Q: The target is a GCN5-related N-acetyltransferase from Alphaproteobacteria: MESGDRPAAEARWLKLTRKSLPAVARARRWPVEADHCFQRIFLDTACDGVWYDRIPGRPAYAHADRALLDRAIALAEAALADEVDLAALNRRSLTWRRKRTVPLTGS

The starting binder is a nanobody, numbered sequentially along its chain: QVQLVESGGGLVQAGGSLRLSCAASGSTSGIFTMGWYRQAPGKQRDFLAVIVSKGITNYADSVKGRFTISRDNAKNTAYLQMNSLKVEDTAVYYCAAYTLRGRLTSYWGQGTQVTVSS

Folding the sequences together gives this model.
Amino acid sequence: MESGDRPAAEARWLKLTRKSLPAVARARRWPVEADHCFQRIFLDTACDGVWYDRIPGRPAYAHADRALLDRAIALAEAALADEVDLAALNRRSLTWRRKRTVPLTGS
Amino acid sequence: QVQLVESGGGLVQAGGSLRLSCAASGSTSGIFTMGWYRQAPGKQRDFLAVIVSKGITNYADSVKGRFTISRDNAKNTAYLQMNSLKVEDTAVYYCAAYTLRGRLTSYWGQGTQVTVSS
């Protein structure tokens, strides 16, 4: 993908999700603290659904449209600033994932 | 919906300064982050800076120390102070706003031209 600063955008995404957000997760009593959980939450939110259905490859951040990646980064930065309800975003992401498959048990 | 209008662009000599403004109107209460991007002819859009509502900022390395983003939440306006301008800063500058109202959405202005002459 030809982007003038695409590598810088991907590096920022990885720093946020692998380093910055995990570092504050425990103090903020968030329900997740692993990098792949943050990536799921923000990519699903940017896609308004399970990101597998919108992003055509793996790793997701390398295959997302630039506009989609920018939205996910903006949301991750706001989460780091404690300006968004991470727990609510996590619940919404998990709800989309349950609806994508037939539930094994009722919820 | 959100509308964004950039202003403050123009022609400036290298070493000079400009201050860009981005006024948001419409359904602005959902804006959590505003940002600035630019696009030079024949190139892809580049990230410059973002500011969250509490005032925390992040900058692209290429402009850190020269550019400062700020916002006035009461006016729903973001600003980009650009100092020590270089010819390579010549581009169309775009404002972005990000909202989370059910759906995460980005809004973009029409852009303002900045031309830096040597």
């Amino acid at each position: 993908m030809e982007s003038g600063d695409r590598p810088a955008a991907e590096a920022r995404w990885l720093k946020l999700t692998r380093k910055s957000l995990p570092a504050v997760a425990r103090a903020r009593r968030w329900p997740v603290e692993a990098d792949h959980c943050f990536q799921r939450i923000f990519l699903d939110t940017a896609c308004d659904g399970v990101w597998y259905d919108r992003i055509p490859g793996r790793p997701a951040y390398a295959h997302a449209d630039r506009a989609l990646l920018d939205r996910a980064i903006a949301l991750a930065e706001a989460a780091l600033a404690d300006e968004v309800d991470l727990a609510a975003l996590n619940r919404r992401s998990l709800t989309w994932r349950r609806k994508r498959t037939v539930p094994l048990t009722g919820s | 919906q959100v509308q964004l209008v950039e202003s403050g662009g123009g022609l400036v000599q290298a070493g000079g300064s400009l201050r860009l403004s981005c006024a948001a109107s419409g359904s602005t209460s959902g804006i959590f982050t505003m940002g600035w991007y630019r696009q030079a002819p024949g190139k892809q859009r580049d990230f410059l800076a973002v500011i969250v509502s509490k005032g925390i900022t992040n900058y692209a390395d290429s402009v850190k120390g020269r550019f400062t983003i700020s916002r006035d939440n009461a006016k729903n306006t973001a600003y980009l102070q650009m100092n020590s301008l270089k010819v390579e800063d010549t581009a169309v500058y775009y404002c972005a706003a990000y909202t989370l109202r059910g759906r995460l959405t980005s809004y973009w202005g029409q852009g303002t031209q900045v031309t830096v002459s040597s």

A: Every structure and binding outcome here is a prediction, and none comes from a measurement.

Q: Binder L104, in CDR3, nestles against target T45, A46, R71 and L75. What does L104I do?

A: Computed binding goes down, so the starting design remains the template. Isoleucine loses target T45, and binder S106 slips off target R71, although contacts appear elsewhere. Branching nearer the backbone probably fits this helical surface less well.

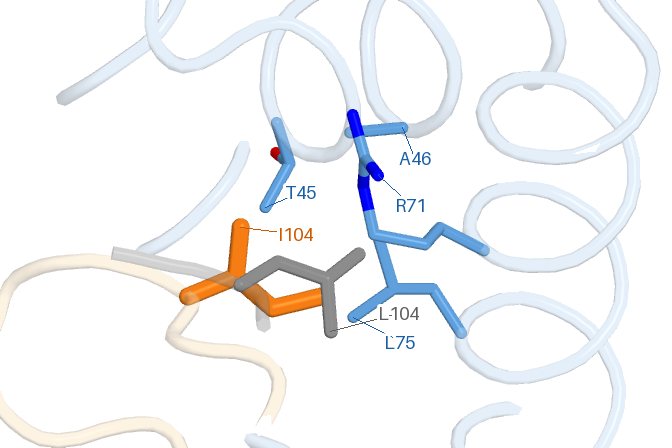
L104I beside target T45, A46, R71 and L75, with the old side chain gray, the new one orange and target residues blue. Throughout, dashed lines are the polar contacts of just the one model drawn; a bond that most other predictions lack is treated as absent in the text.

Q: Binder V50, in CDR2, grazes target E77, while Y98 in CDR3 rests on target R71 and A74. What about V50I+Y98N?

A: This mutant is a far poorer predicted binder and is dropped. I50 reaches target A74, but N98 only brushes the tyrosine's partners, and binder F32, L104 and S106 lose contacts too. Removing the aromatic ring may loosen the whole patch, though neither substitution is tested alone.

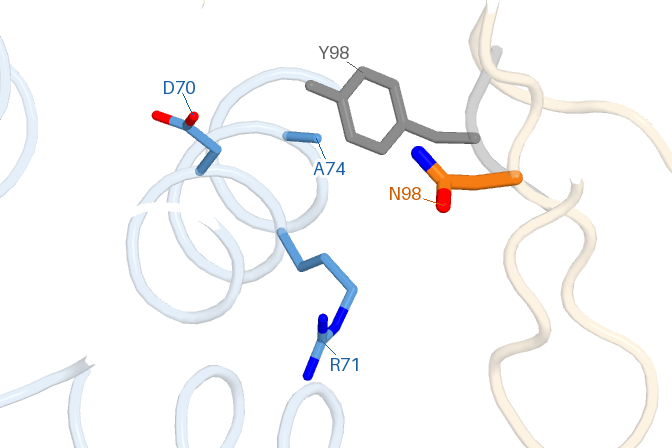
Y98N with target D70, R71 and A74.

Q: In CDR3, R103 forms a salt bridge with target D48. How does R103K fare?

A: It is predicted to be harmless, and the template stays. Lysine still lies against D48 without the bridge, suggesting that this ion pair contributes little.

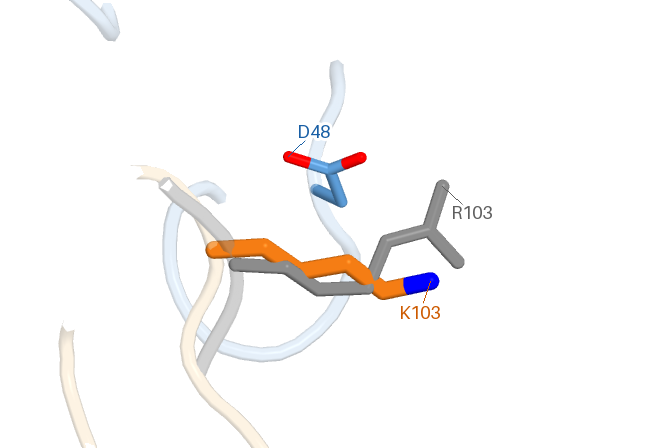
R103K with target D48.

Q: Binder K54, in CDR2, touches target E83 and hydrogen-bonds to it through the backbone. And K54N?

A: Computed binding is about level, so lysine stays. Asparagine keeps touching E83 but bonds to the backbone of target A81 instead, apparently an even trade.

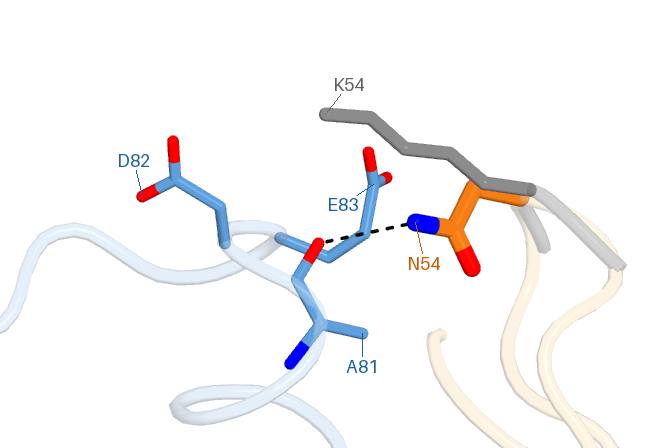
K54N with target A81, D82 and E83.

Q: The backbone of G102 in CDR3 hydrogen-bonds to target R92. What comes of G102D?

A: It is computed to be neutral and is not kept. The backbone bond survives, and aspartate forms no salt bridge with R92, which may be why the added charge brings nothing.

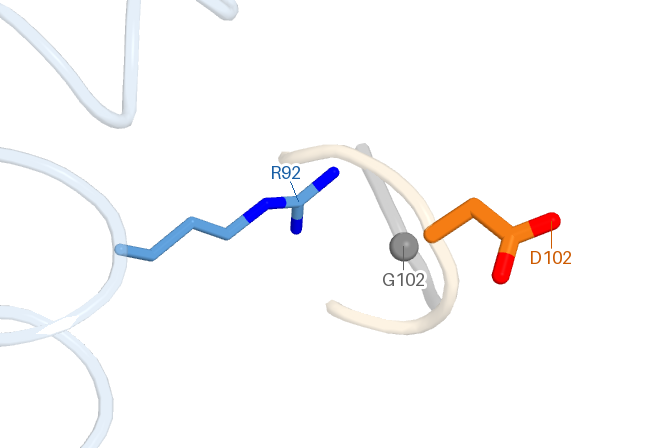
G102D with target R92.

Q: Binder K54 contacts target E83, and S106 in CDR3 leans on target R71. What about K54R+S106E?

A: The modelled interface deteriorates sharply, and the pair is discarded. R54 gains a salt bridge to target E83, as does E106 to R71, while binder R103 loses its bridge to target D48. These contacts do not explain so large a drop.

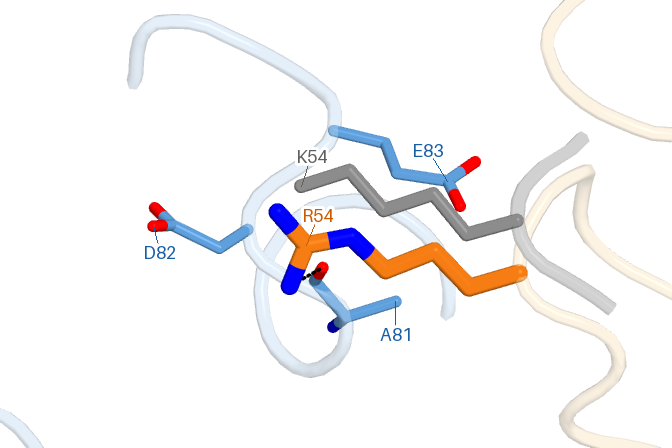
K54R with target A81, D82 and E83.

Q: N58 in CDR2 hydrogen-bonds to target E77. What happens with N58I?

A: It is predicted to be very harmful, so asparagine stays. The mutant cannot be placed reliably on the target. Isoleucine's side chain cannot hydrogen-bond, and would probably leave the E77 carboxylate facing a greasy group.

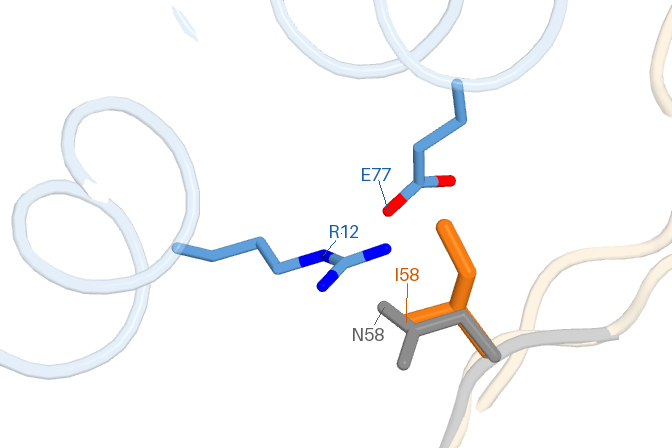
N58I overlaid on the template's pose, with target R12 and E77.

Q: In CDR1, T28 has no lasting target contact, while F32 covers target A74, L75 and A78. How does T28I+F32M do?

A: This is a better predicted binder and becomes the template. I28 has no steady partner either, M32 keeps L75 and A78 but releases A74, and binder L100 gains target V84. Flexible methionine may suit this hydrophobic helix face better than a rigid ring, but the substitutions cannot be separated.

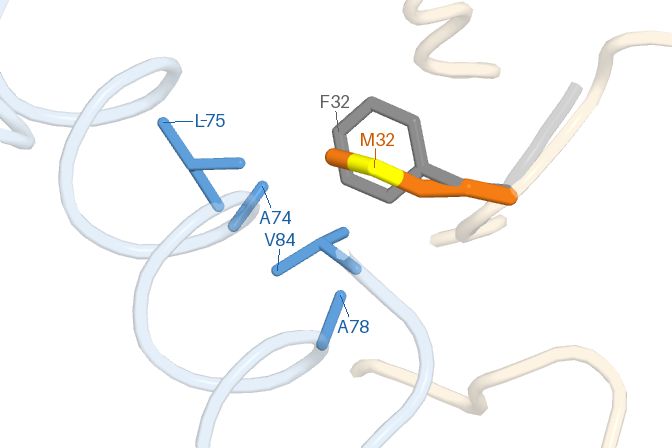
F32M with target A74, L75, A78 and V84.

Q: Binder K54 still touches and bonds to target E83. What does K54N do on this template?

A: Computed binding again hardly moves, and the template is unchanged. Asparagine bonds to the backbone of target A81, while binder S53 loses its backbone bond to E83. Lysine's positive charge seems dispensable.

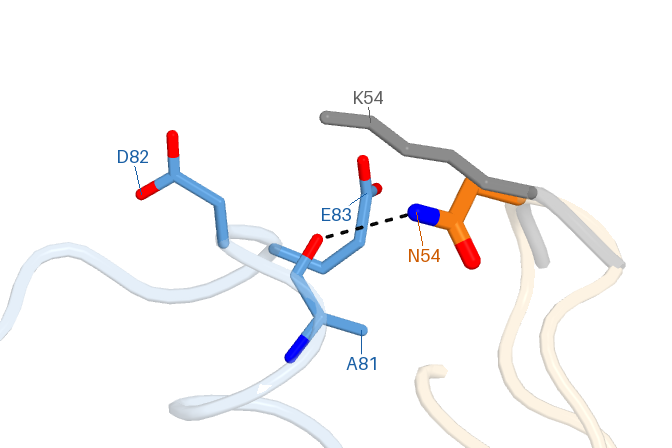
K54N with target A81, D82 and E83.

Q: S53 in CDR2 bonds to target E83 through both backbone and hydroxyl, and binder L104 sits among target T45, A46, R71 and L75. What about S53G+L104G?

A: Computed binding goes down steeply, and neither is kept. No dependable bound arrangement emerges. The glycines remove a polar anchor and a hydrophobic one together, and may also loosen both loops.

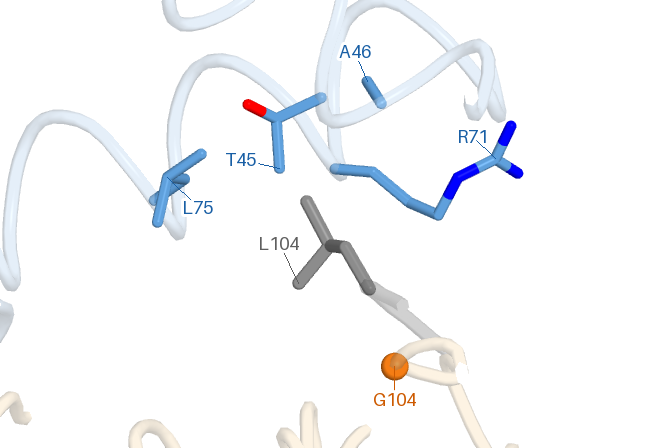
L104G overlaid on the template's pose, with target T45, A46, R71 and L75.

Q: T33 in CDR1 skims target A74 and A78, while binder N58 touches target R12 and bonds to E77. How does T33I+N58D turn out?

A: The pair is computed to be strongly unfavorable and is rejected. Its placement on the target is uncertain. Aspartate would offer E77 a like charge in place of a hydrogen-bond donor, a plausible cause, although I33 could also crowd the helix.

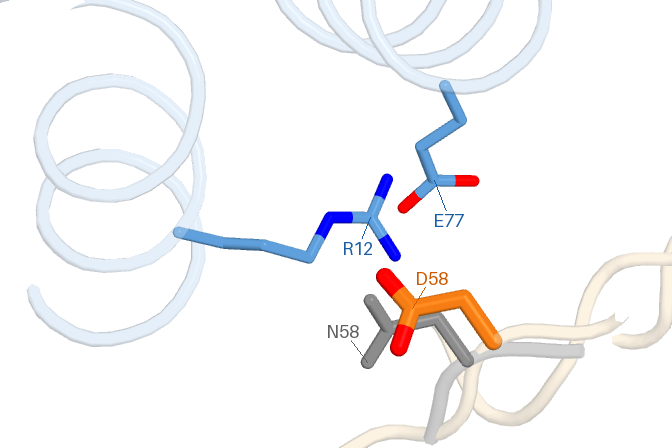
N58D with target R12 and E77.

Q: With binder T33 just reaching target A74 and A78, and binder S106 against target R71, what does T33V+S106D do?

A: The modelled interface improves, making this the template. V33 settles onto A74, and D106 adds a salt bridge to R71. Either could help: valine matches threonine's size while offering alanine a nonpolar surface, and aspartate complements arginine's charge. Glutamate made that bridge too in K54R+S106E, so the bridge alone guarantees nothing.

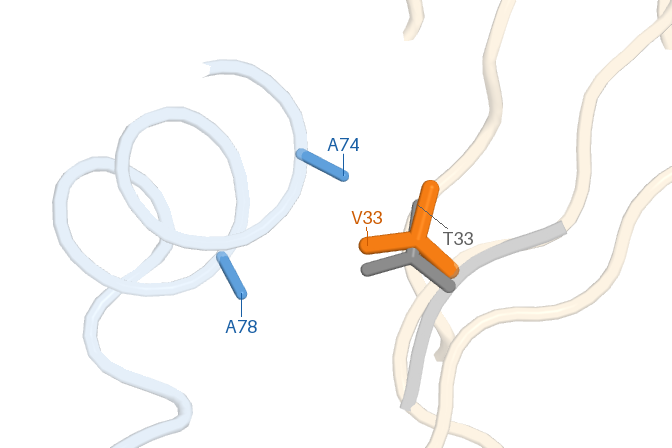
T33V with target A74 and A78.

Q: V52 in CDR2 lies against target E77, A81 and E83, and binder D106 pairs with target R71. And V52P+D106Y?

A: This mutant is a much poorer predicted binder and is set aside. It finds no trustworthy docking position. Proline may distort the loop that holds E83, and tyrosine cannot form the salt bridge.

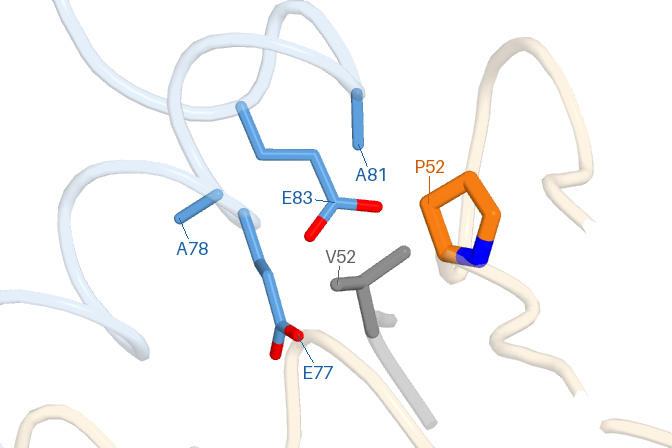
V52P with target E77, A78, A81 and E83.

Q: What does V52T do at that same spot beside target E77, A81 and E83?

A: Computed binding goes up, and T52 joins the template. Threonine gives up E77, keeps A81 and E83, and adds a hydrogen bond to E83. The likely advantage is a valine-like shape that brings a hydroxyl to the carboxylate.

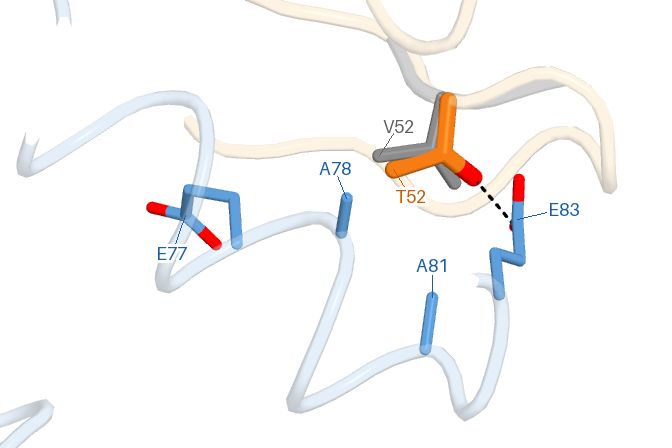
V52T with target E77, A78, A81 and E83.

Q: Binder T52 now touches target A81 and bonds to E83, while binder L104 meets target T45, A46, R71 and L75. What about T52G+L104D?

A: The pair is predicted to be harmful and is not adopted. The binder shifts, with G52 only grazing A81 and E83, and D104 scarcely reaching R71. Binder M32 and V33 lose target L75 and A74, respectively, though binder K54 gains a salt bridge to target D82. Such new polar contacts apparently cannot replace the lost packing.

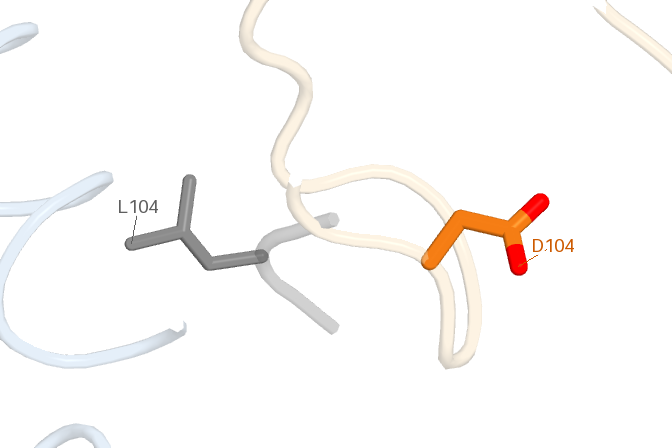
L104D with the template overlaid on the mutant's pose and no target residue near enough to draw.

Q: T99 in CDR3 has no consistent contact with the target. How does T99V fare?

A: The modelled interface holds steady, and threonine stays. Binder M32 picks up target V84, but the new valine finds no partner, which probably explains the indifference.

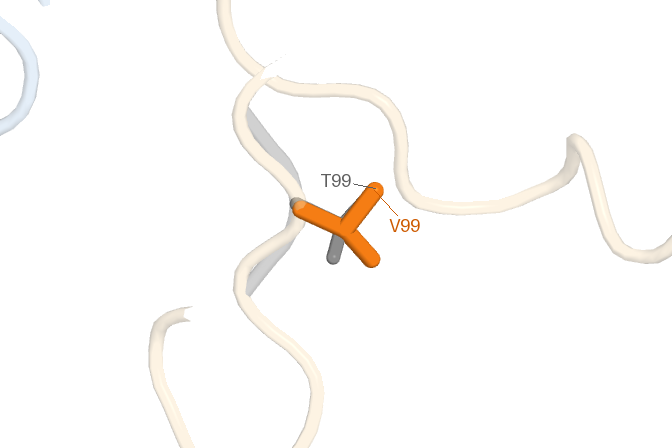
T99V, with no target residue near enough to draw.

Q: Binder T52 rests on target A81 and hydrogen-bonds to E83. What happens with T52E?

A: It is computed to be highly unfavorable, so T52 remains. The prediction settles on no reliable pose. A longer, negatively charged side chain probably crowds the site and repels target E77 and E83.

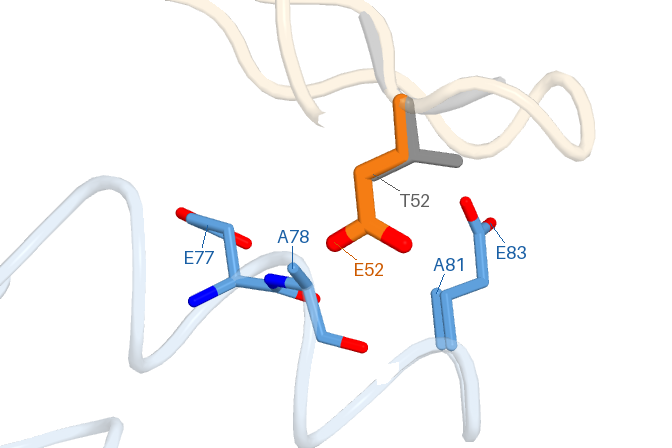
T52E overlaid on the template's pose, with target E77, A78, A81 and E83.

Q: Binder R103 and D106 form salt bridges with target D48 and R71, respectively. What does R103K+D106Q do?

A: Computed binding goes down, and the template stands. Both residues still touch their partners, but both bridges vanish. Since R103K alone was neutral on the starting design, D106Q is the likelier cause.

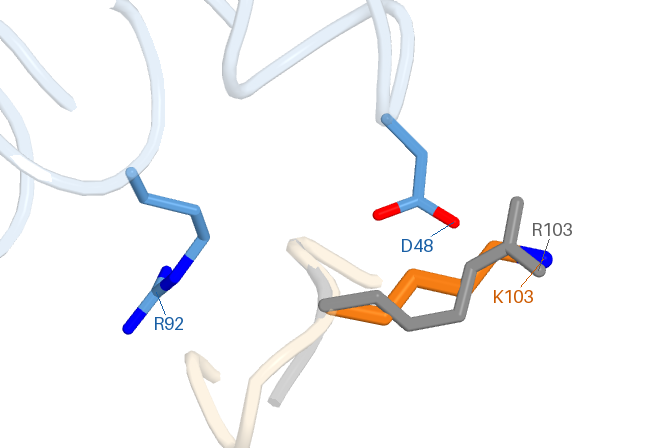
R103K with target D48 and R92.

Q: Binder S53 hydrogen-bonds to target E83, and binder D106 pairs with target R71. What about S53A+D106L?

A: The modelled interface deteriorates severely, and the mutant is dropped. Its bound position is unresolved. Alanine lacks the hydroxyl and leucine lacks the charge, so either loss, or both, may be responsible.

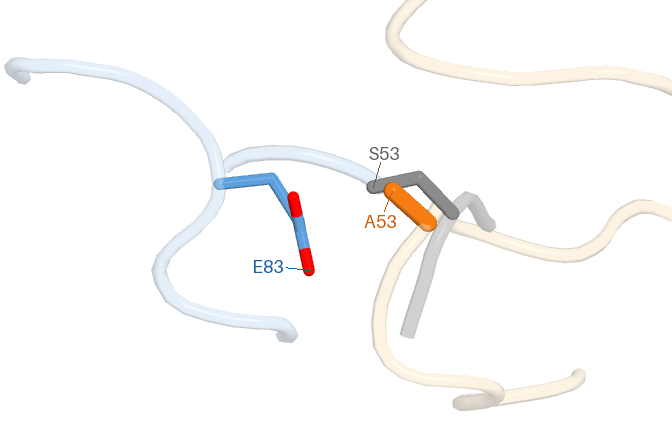
S53A with target E83.

Q: Which design comes out best overall?

A: The template carrying T28I+F32M+T33V+V52T+S106D is a far better predicted binder than the start, with a confidently modelled interface. Its sequence is: QVQLVESGGGLVQAGGSLRLSCAASGSISGIMVMGWYRQAPGKQRDFLAVITSKGITNYADSVKGRFTISRDNAKNTAYLQMNSLKVEDTAVYYCAAYTLRGRLTDYWGQGTQVTVSS

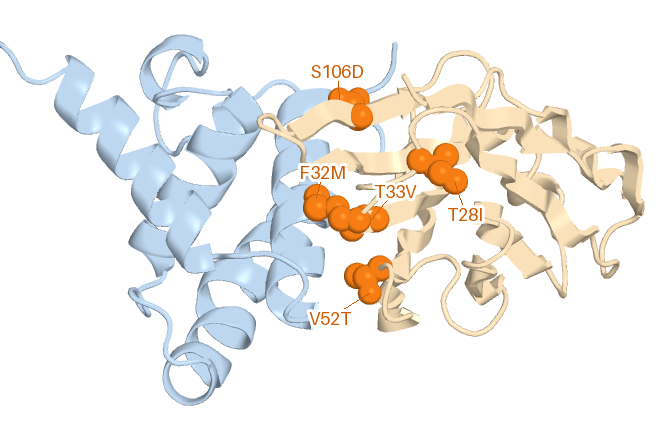
The final complex, with the target pale blue, the binder pale orange and side chains that differ from the start as orange spheres.

Q: What does this target want from a binder?

A: The predictions favor nonpolar contact along the target helix bearing A74, L75 and A78. Binder M32, V33 and Y98 supply it, together with L104, which also reaches target T45 and A46 and does better as leucine than as isoleucine.

Around that patch, they favor compact polar side chains: binder T52 and S53 offering hydroxyls to target E83, binder N58 bonding to target E77, and binder D106 pairing with target R71. The evidence is most direct at positions 52, 58 and 104, where single substitutions change the outcome. The binder tolerates K54N, T99V, G102D and R103K.

The predictions argue against isoleucine at 58 and glutamate at 52. Less certainly, because these come in pairs, they also disfavor aspartate at 58, proline at 52, shrinking Y98 or L104, and removing the hydroxyl at 53 or the charge at 106.